Antibody Fv variants against immunity protein Imm1

Target, Streptomyces immunity protein Imm1: MSTASEVRSLSVCARWHDGLVADLERIAAEITAYVRALDESTTLRHHFRHADEEGGLWYIEAVPDRGELTVIKQAELTSAGQLHRYSWEHLEDEHGGLTDRAIDPEEDPLEAIPVEEFQRVWTR

Starting Fv and first template, numbered sequentially along each chain: VH: EVQLVQSGAEVKKPGSSVKVSCKASGYTFTNYYISWVRQAPGQGLEWMGEIRPGLGLTYYAQKFQGRVTITADESTSTAYMELSSLRSEDTAVYYCARMEQGDFFLLEYWGQGTLVTVSS VL: NFMLTQPHSVSESPGKTVTISCTRSSGSIISVFVQWYQQRPGSAPTTVIYRNSERPSGVPDRFSGSIDSSSNSASLTISGLKTEDEADYYCQSGDIGSLDTVFGGGTKLTVL

Here is the predicted structure of the unmutated complex.
């Protein structure tokens, strides 16, 4: 969960591989459209919190998606108190990005939380 | 310029309630949490709770759960804190403060404070 | 929640340097940013340090903040002390578990 997908530097690649930049932009648009569709069509939501080894907290909203739980909102509250939020509106930045890994509540060290607890962090 | 202007001082009897207002200006009222913090005479600052106006999300310190109610009115850009079953130890200056967005625990802008005196 | 412990009072002469401590009772001081507020008599608190060591615009650079993991404490240091620095000072942090805002007990600074 804390491991972002391997993000390649787009600035270097863009100068020599314009096709790579276009492919990454297309992939991001496809992810955006997919997660947005889930966000707009799904009423059943699950909320989790996970403490990382550095003392930060991860807050997750996930939805059922073809037999798995897909993350549609992710808030990272660093141990220092800085907040970074990811969704279809903002997939990634220099601090991290929305995980594309399915959630497994039985294997992942996640604590189920009420929606109100998730909302307190998400809406800050 | 961000401003938080609070209602005037109040004198209350034990057992009654008080409702303090905090009128916000200079920013989009519904984009920020407002916290309430009190300070008894000669004592330190004590966080009471917070609200996200527009969303109706409220959170209270355990000590005040059940006695405090925090509300907001979007049409007037005003937050309210109501404390019930007042006792003499509730005599304090009550502050509202706007929470920052990216620094979860930072209180950057403060109201001028409202003295509530509880006496028989 | 954890507690933040400050000395009740400190005093020092104009022109000198004073340091106000803020010790965290459980969990690490380096884990959550510490803010410092100045409160003059009859006034609302104002921020003098945030994110452990950053100064808001308008706060003189003689105010500085630091963190010491070995003593589990934060410090506010005021050099070139002036009589207008006489005030109460509060450290403040947050409890990551409860998300509550946590204040230190406050320190009265007297400038003699």
């Amino acid at each position: 969960m804390s491991t972002a997908s391997e993000v390649r530097s787009l600035s270097v690649c863009a100068r020599w591989h314009d096709g790579l930049v276009a492919d990454l932009e297309r992939i991001a648009a496809e992810i955006t459209a997919y997660v947005r569709a889930l966000d707009e069509s799904t009423t059943l939501r699950h909320h989790f919190r996970h403490a990382d080894e550095e003392g930060g907290l991860w807050y997750i909203e996930a939805v059922p998606d073809r037999g798995e739980l897909t993350v549609i909102k992710q808030a990272e509250l660093t141990s220092a108190g800085q907040l970074h939020r990811y969704s279809w509106e903002h997939l990634e930045d220099e601090h991290g990005g929305l995980t594309d890994r399915a959630i497994d509540p039985e294997e992942d060290p996640l604590e189920a939380i009420p929606v109100e607890e998730f909302q307190r962090v998400w809406t800050r | 310029e961000v401003q938080l202007v609070q209602s005037g001082a109040e004198v209350k009897k034990p057992g009654s309630s008080v409702k303090v207002s905090c009128k916000a200006s200079g920013y989009t009222f519904t984009n920020y949490y407002i916290s309430w913090v009190r300070q008894a005479p000669g004592q330190g600052l004590e966080w009471m709770g917070e609200i996200r106006p527009g969303l109706g999300l409220t959170y209270y310190a355990q000590k005040f759960q059940g006695r405090v109610t925090i509300t907001a009115d979007e049409s007037t850009s005003t937050a309210y804190m109501e404390l019930s079953s007042l006792r003499s130890e509730d005599t304090a200056v009550y502050y509202c403060a706007r929470m920052e967005q990216g620094d979860f625990f930072l209180l950057e802008y403060w109201g001028q404070g409202t003295l509530v005196t509880v006496s028989s | 929640n954890f507690m933040l412990t400050q000395p009740h009072s400190v005093s020092e002469s104009p022109g000198k340097t004073v340091t106000i401590s803020c010790t965290r009772s459980s969990g690490s001081i380096i884990s959550v940013f510490v803010q410092w507020y100045q409160q003059r008599p009859g006034s609302a608190p104002t921020t003098v340090i945030y994110r452990n060591s950053e100064r808001p615009s308008g706060v003189p650079d003689r105010f500085s903040g630091s963190i010491d993991s070995s003593s589990n404490s934060a410090s506010l240091t005021i050099s070139g002390l002036k009589t207008e620095d006489e005030a109460d000072y509060y450290c403040q942090s947050g409890d990551i578990g409860s998300l509550d805002t946590v204040f230190g007990g406050g320190t009265k600074l007297t400038v003699l």

All structures and effects on binding described here are computed predictions rather than laboratory measurements.

(1) Q: Is predicted binding tighter, looser or the same with VL Ser31→Pro? A: Tighter. In CDR-L1, the serine makes a backbone hydrogen bond with target Ala80. Proline gives this up and rests against target Ser79, which VL Ile96 now also reaches. The rigid ring may shape the loop for a closer fit that outweighs the lost bond. This mutant becomes the template.

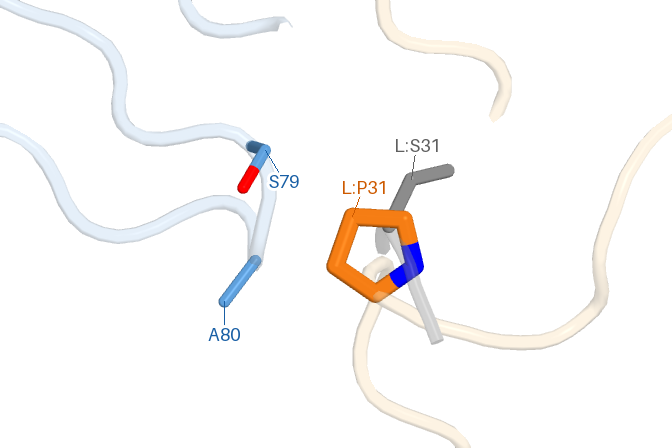
VL Ser31→Pro beside target Ser79 and Ala80, with the old side chain gray, the new one orange and target residues blue. Each close-up shows one of several predicted models, with close polar atoms joined by dashes; the description keeps to bonds found in a majority of the models.

(2) Q: Does VH Tyr33→Trp + VH Glu100→Ser + VL Phe33→Asp give stronger predicted binding than the template? A: Yes, much stronger. In CDR-H1, the tryptophan keeps the hydrogen bond to target Thr123 and the contact with Arg124, while its broader ring lies against Arg120 instead of Thr123. In CDR-L1, the aspartate still holds target Ala80 and turns a packing contact with Gln82 into a hydrogen bond, a good match for that polar amide. VH position 100, in CDR-H3, only grazes target Arg124 before and after. Elsewhere, VH Arg52 gains a hydrogen bond to target Thr123, and the VH Gln101 backbone gains one to target Arg85. No single change can be credited here, and all three enter the template.

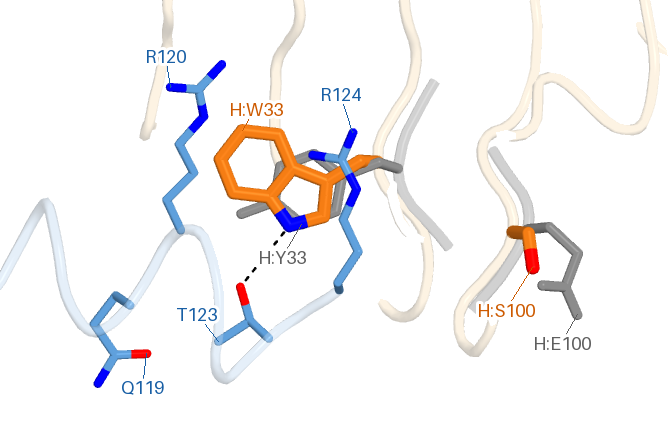
VH Tyr33→Trp + VH Glu100→Ser with target Gln119, Arg120, Thr123 and Arg124.

(3) Q: Should VH Arg52→Tyr + VL Pro31→Trp be considered a downgrade from the template? A: Yes, a large one is predicted. In CDR-H2, the tyrosine still touches target Thr123 but lacks the arginine's hydrogen bonds to it. VL Trp31 restores the backbone bond with target Ala80 and loses proline's contact with Ser79. Either loss could contribute, and the template stands.

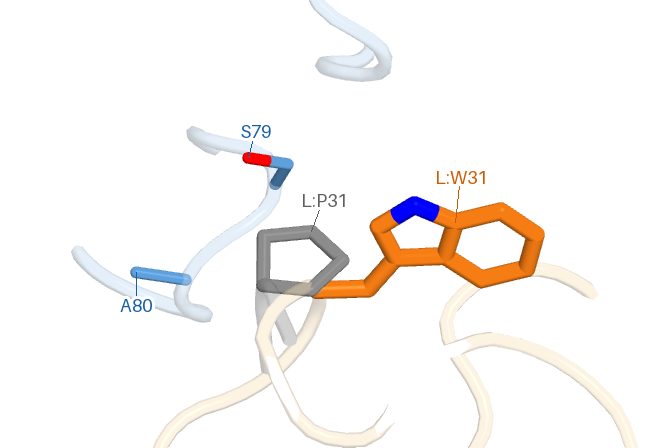
VL Pro31→Trp beside target Ser79 and Ala80.

(4) Q: True or false: VH Phe104→Glu + VL Pro31→Leu boosts predicted affinity. A: False; it falls sharply. In the template, VH Phe104 of CDR-H3 nestles among target Leu77, Val121 and Arg124, and VL Pro31 meets target Ser79. The mutant cannot be placed reliably on the target, so its contacts are unknown. Putting a charge into a largely hydrophobic site is a plausible cause, though removing the proline may add to it. Neither change is kept.

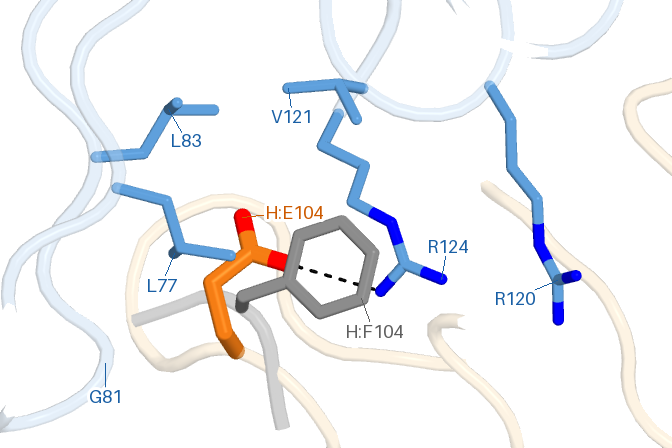
VH Phe104→Glu with target Leu77, Gly81, Leu83, Arg120, Val121 and Arg124.

(5) Q: Would VH Phe104→Glu + VL Leu99→Asp help or hurt the modelled interaction? A: Hurt, severely. Acids replace both the CDR-H3 ring and the CDR-L3 leucine that leans on target Arg120, and again no dependable binding position emerges. Both mutants carrying VH Glu104 fare this way, suggesting that nearby target arginines cannot make up for the lost hydrophobic packing. The template is unchanged.

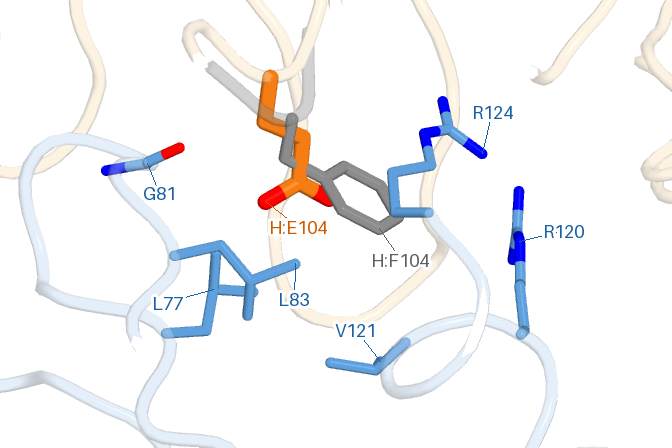
VH Phe104→Glu, overlaid on the template's pose, with target Leu77, Gly81, Leu83, Arg120, Val121 and Arg124.

(6) Q: What is the verdict on VH Gly102→Phe + VH Leu107→Phe: tighter, looser or the same? A: Tighter, by prediction. Both changes lie in CDR-H3. VH position 102 keeps its backbone hydrogen bond with target Leu83, and VH position 107 has no lasting target contact in either form. VL Ser98 loses a backbone bond to target Arg120, so the contacts do not explain the gain. Replacing a flexible glycine might steady the loop. Both changes join the template.

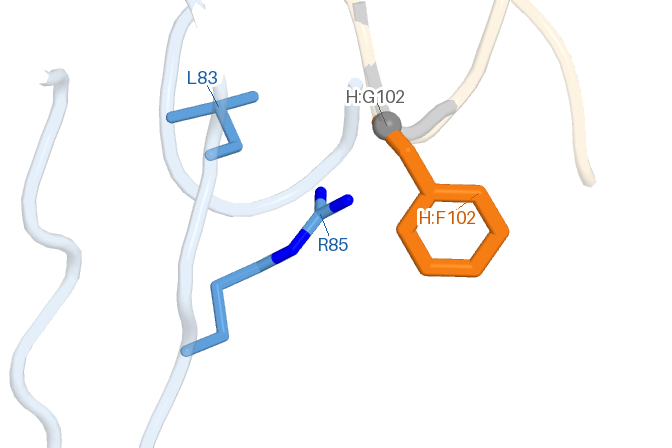
VH Gly102→Phe beside target Leu83 and Arg85.

(7) Q: Does VH Trp33→Tyr bring stronger binding than the template? A: No; computed binding is about the same. Either ring hydrogen-bonds to target Thr123 and lies against Arg124, with tyrosine leaning on Thr123 in place of Arg120. VH Tyr59 gains a hydrogen bond to the target Arg120 backbone, while VH Arg52 loses one to target Thr123. The even trade suggests that mutant 2 owes more to its other changes. The template keeps tryptophan.

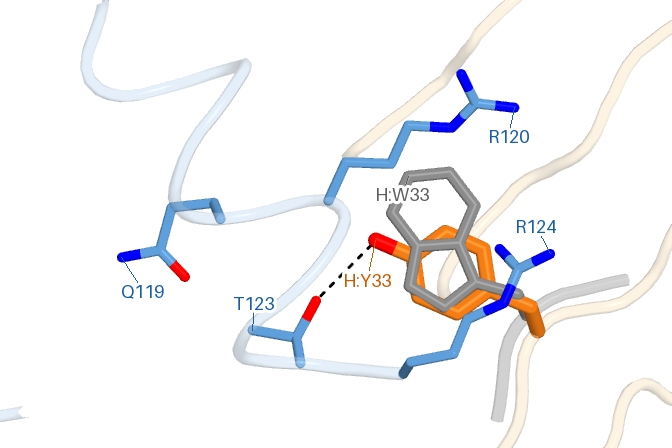
VH Trp33→Tyr with target Gln119, Arg120, Thr123 and Arg124.

(8) Q: Is VH Glu50→Tyr + VH Met99→Tyr + VH Gln101→Trp a downgrade from the template? A: Yes, a steep one in the prediction. In the template, VH Glu50 of CDR-H2 forms salt bridges with target Arg120 and Arg124, while the two CDR-H3 residues press against that same Arg124. The mutant's placement is too uncertain to show new contacts. Lost charge pairing, crowding by three large rings, or both may be responsible. The changes are dropped.

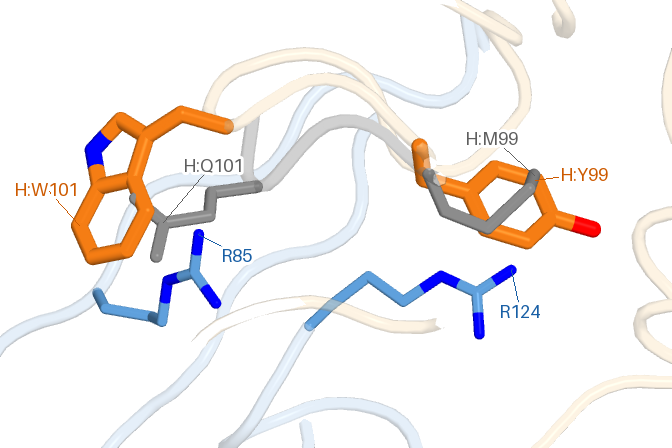
VH Met99→Tyr + VH Gln101→Trp, overlaid on the template's pose, with target Arg85 and Arg124.

(9) Q: True or false: VH Tyr59→Trp + VL Leu99→Asp raises affinity for the target. A: False; expected affinity goes down. In CDR-H2, the tryptophan stays against target Arg120 and reaches Glu117, but loses tyrosine's hydrogen bond to the Glu116 backbone. VL Asp99 exchanges packing against target Arg120 for a salt bridge with it. The new charge pair apparently does not repay what is given up, and the template stays.

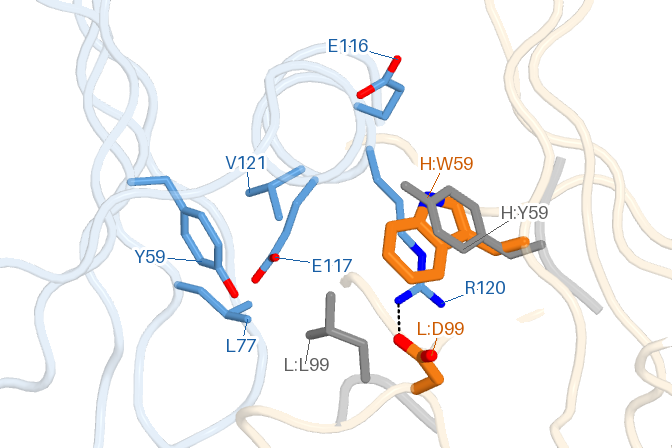
VH Tyr59→Trp + VL Leu99→Asp with target Tyr59, Leu77, Glu116, Glu117, Arg120 and Val121.

(10) Q: Would VH Tyr59→Asn + VH Asp103→Asn + VL Arg51→His help or hurt the interaction? A: It is predicted to hurt. The shorter VH Asn59 touches target Arg120 but misses the Glu116 backbone. VH position 103 only brushes the target either way, and VL His51, in CDR-L2, preserves contact with target Gln82. VL Asp33 also loses its backbone bond with target Ala80. Both replacements of VH Tyr59 lose the bond to target Glu116, hinting that it matters, although neither is tested alone. Nothing is carried forward.

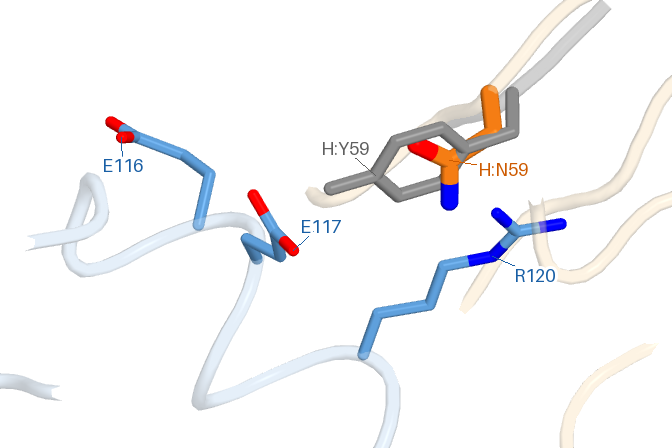
VH Tyr59→Asn with target Glu116, Glu117 and Arg120.

(11) Q: Is binding tighter, looser or the same with VH Phe104→Trp + VL Pro31→Ser + VL Asp33→Gln? A: Looser, as modelled. VH Trp104 keeps the backbone bonds to target Gly81 and Arg124 but no longer touches Leu77 or Leu83, perhaps because the larger ring fits less well. VL Ser31 only skims target Ser79. VL Gln33 still hydrogen-bonds to target Gln82 but loses the backbone bond with Ala80. The cost cannot be assigned to one change, and the template remains.

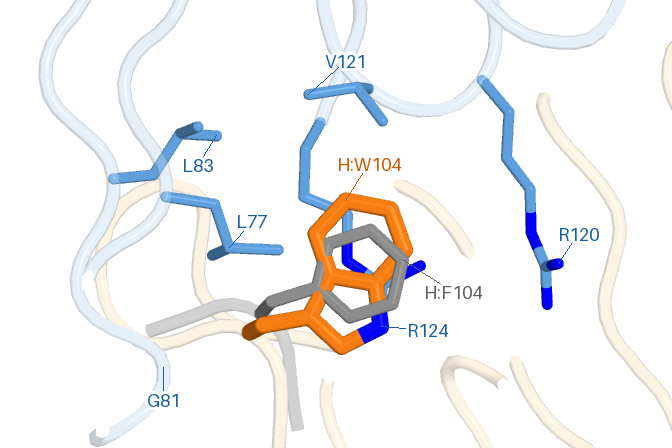
VH Phe104→Trp with target Leu77, Gly81, Leu83, Arg120, Val121 and Arg124.

(12) Q: Does VL Arg51→Gln + VL Leu99→Trp strengthen binding relative to the template? A: No, predicted binding weakens. The glutamine maintains contact with target Gln82. Where the leucine meets only target Arg120, the tryptophan also spreads over target Tyr59, Leu77 and Val121, while VH Met99 loses touch with target Arg124. The added bulk may disturb neighboring packing, but the contacts offer no clear explanation. Neither change is adopted.

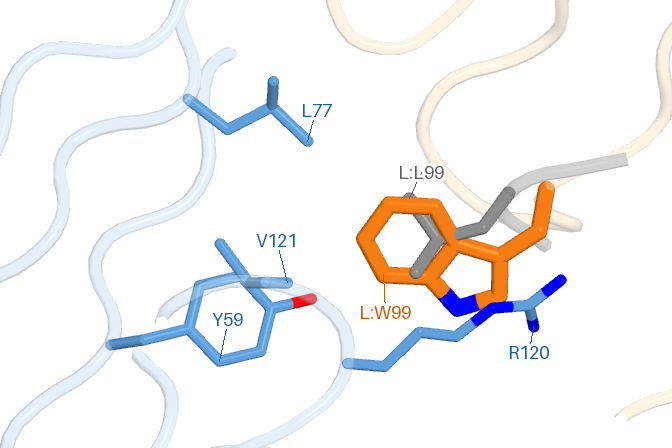
VL Leu99→Trp with target Tyr59, Leu77, Arg120 and Val121.

(13) Q: Should VH Gln101→Ser + VL Pro31→Ser + VL Asp33→Gln count as a downgrade? A: Yes, it is computed to be one. VH Ser101 retains the backbone bond to target Arg85 but lacks glutamine's packing against Arg124. VL Ser31 again makes only glancing contact with target Ser79, and VL Arg51 parts from target Gln82. This time VL Gln33 preserves the aspartate's contacts, so lost packing is the likelier cause. The template is retained.

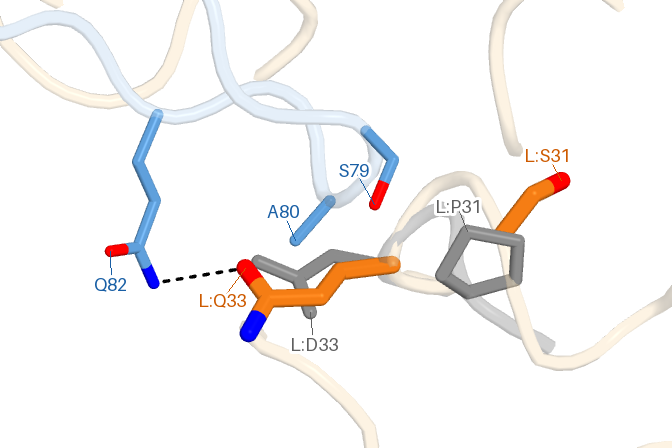
VL Pro31→Ser + VL Asp33→Gln with target Ser79, Ala80 and Gln82.

(14) Q: True or false: VH Glu50→Trp + VH Leu55→His increases affinity. A: False; predicted affinity drops greatly. The tryptophan rests against target Arg124 but cannot replace glutamate's salt bridges to Arg120 and Arg124. VH Leu57 and VH Met99 also lose contact with target Glu116 and Arg124, respectively. Since VH His55, also in CDR-H2, touches target Thr123 as the leucine does, the missing acid is the main suspect, consistent with mutant 8. The changes are not kept.

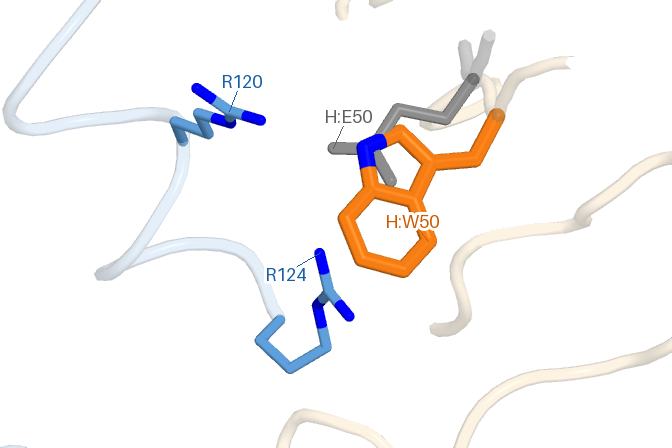
VH Glu50→Trp beside target Arg120 and Arg124.

The best design overall is mutant 6, predicted to bind far better than the start. It carries VH Tyr33→Trp + VH Glu100→Ser + VH Gly102→Phe + VH Leu107→Phe + VL Ser31→Pro + VL Phe33→Asp.

Its sequence: VH: EVQLVQSGAEVKKPGSSVKVSCKASGYTFTNYWISWVRQAPGQGLEWMGEIRPGLGLTYYAQKFQGRVTITADESTSTAYMELSSLRSEDTAVYYCARMSQFDFFLFEYWGQGTLVTVSS VL: NFMLTQPHSVSESPGKTVTISCTRSSGSIIPVDVQWYQQRPGSAPTTVIYRNSERPSGVPDRFSGSIDSSSNSASLTISGLKTEDEADYYCQSGDIGSLDTVFGGGTKLTVL

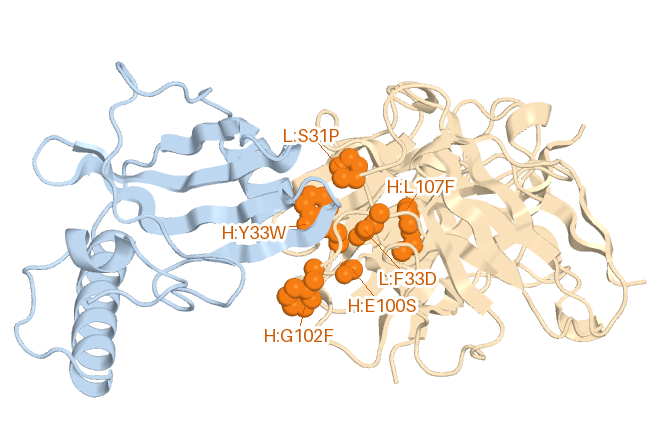
The whole final complex, with the target pale blue, the binder pale orange and side chains that differ from the start as orange spheres.

Around target Arg120, Thr123 and Arg124, the predictions favor an acid at VH 50 to pair with the arginines, a hydrogen-bonding aromatic at VH 33 (tryptophan or tyrosine), and arginine at VH 52 to bond with the threonine. VH Gln101 and VL Leu99 supply packing there, and VH Tyr59 reaches the target Glu116 backbone. Phenylalanine at VH 104 suits the hydrophobic patch of target Leu77, Leu83 and Val121.

Along target Ser79 to Leu83, they favor backbone pairing with CDR-H3, proline at VL 31, and a small polar partner for target Gln82, such as aspartate, at VL 33. Phenylalanines at VH 102 and 107 are favored as a pair, for unclear reasons.

The predictions argue most strongly against replacing VH Glu50 with an aromatic or putting an acid at VH 104. Mutants with tryptophan at VH 59, VH 104, VL 31 or VL 99 also fare worse, so extra bulk is no assurance of improvement. Only VL Ser31→Pro and VH Trp33→Tyr are tested alone, and the other preferences are inferred from combined changes.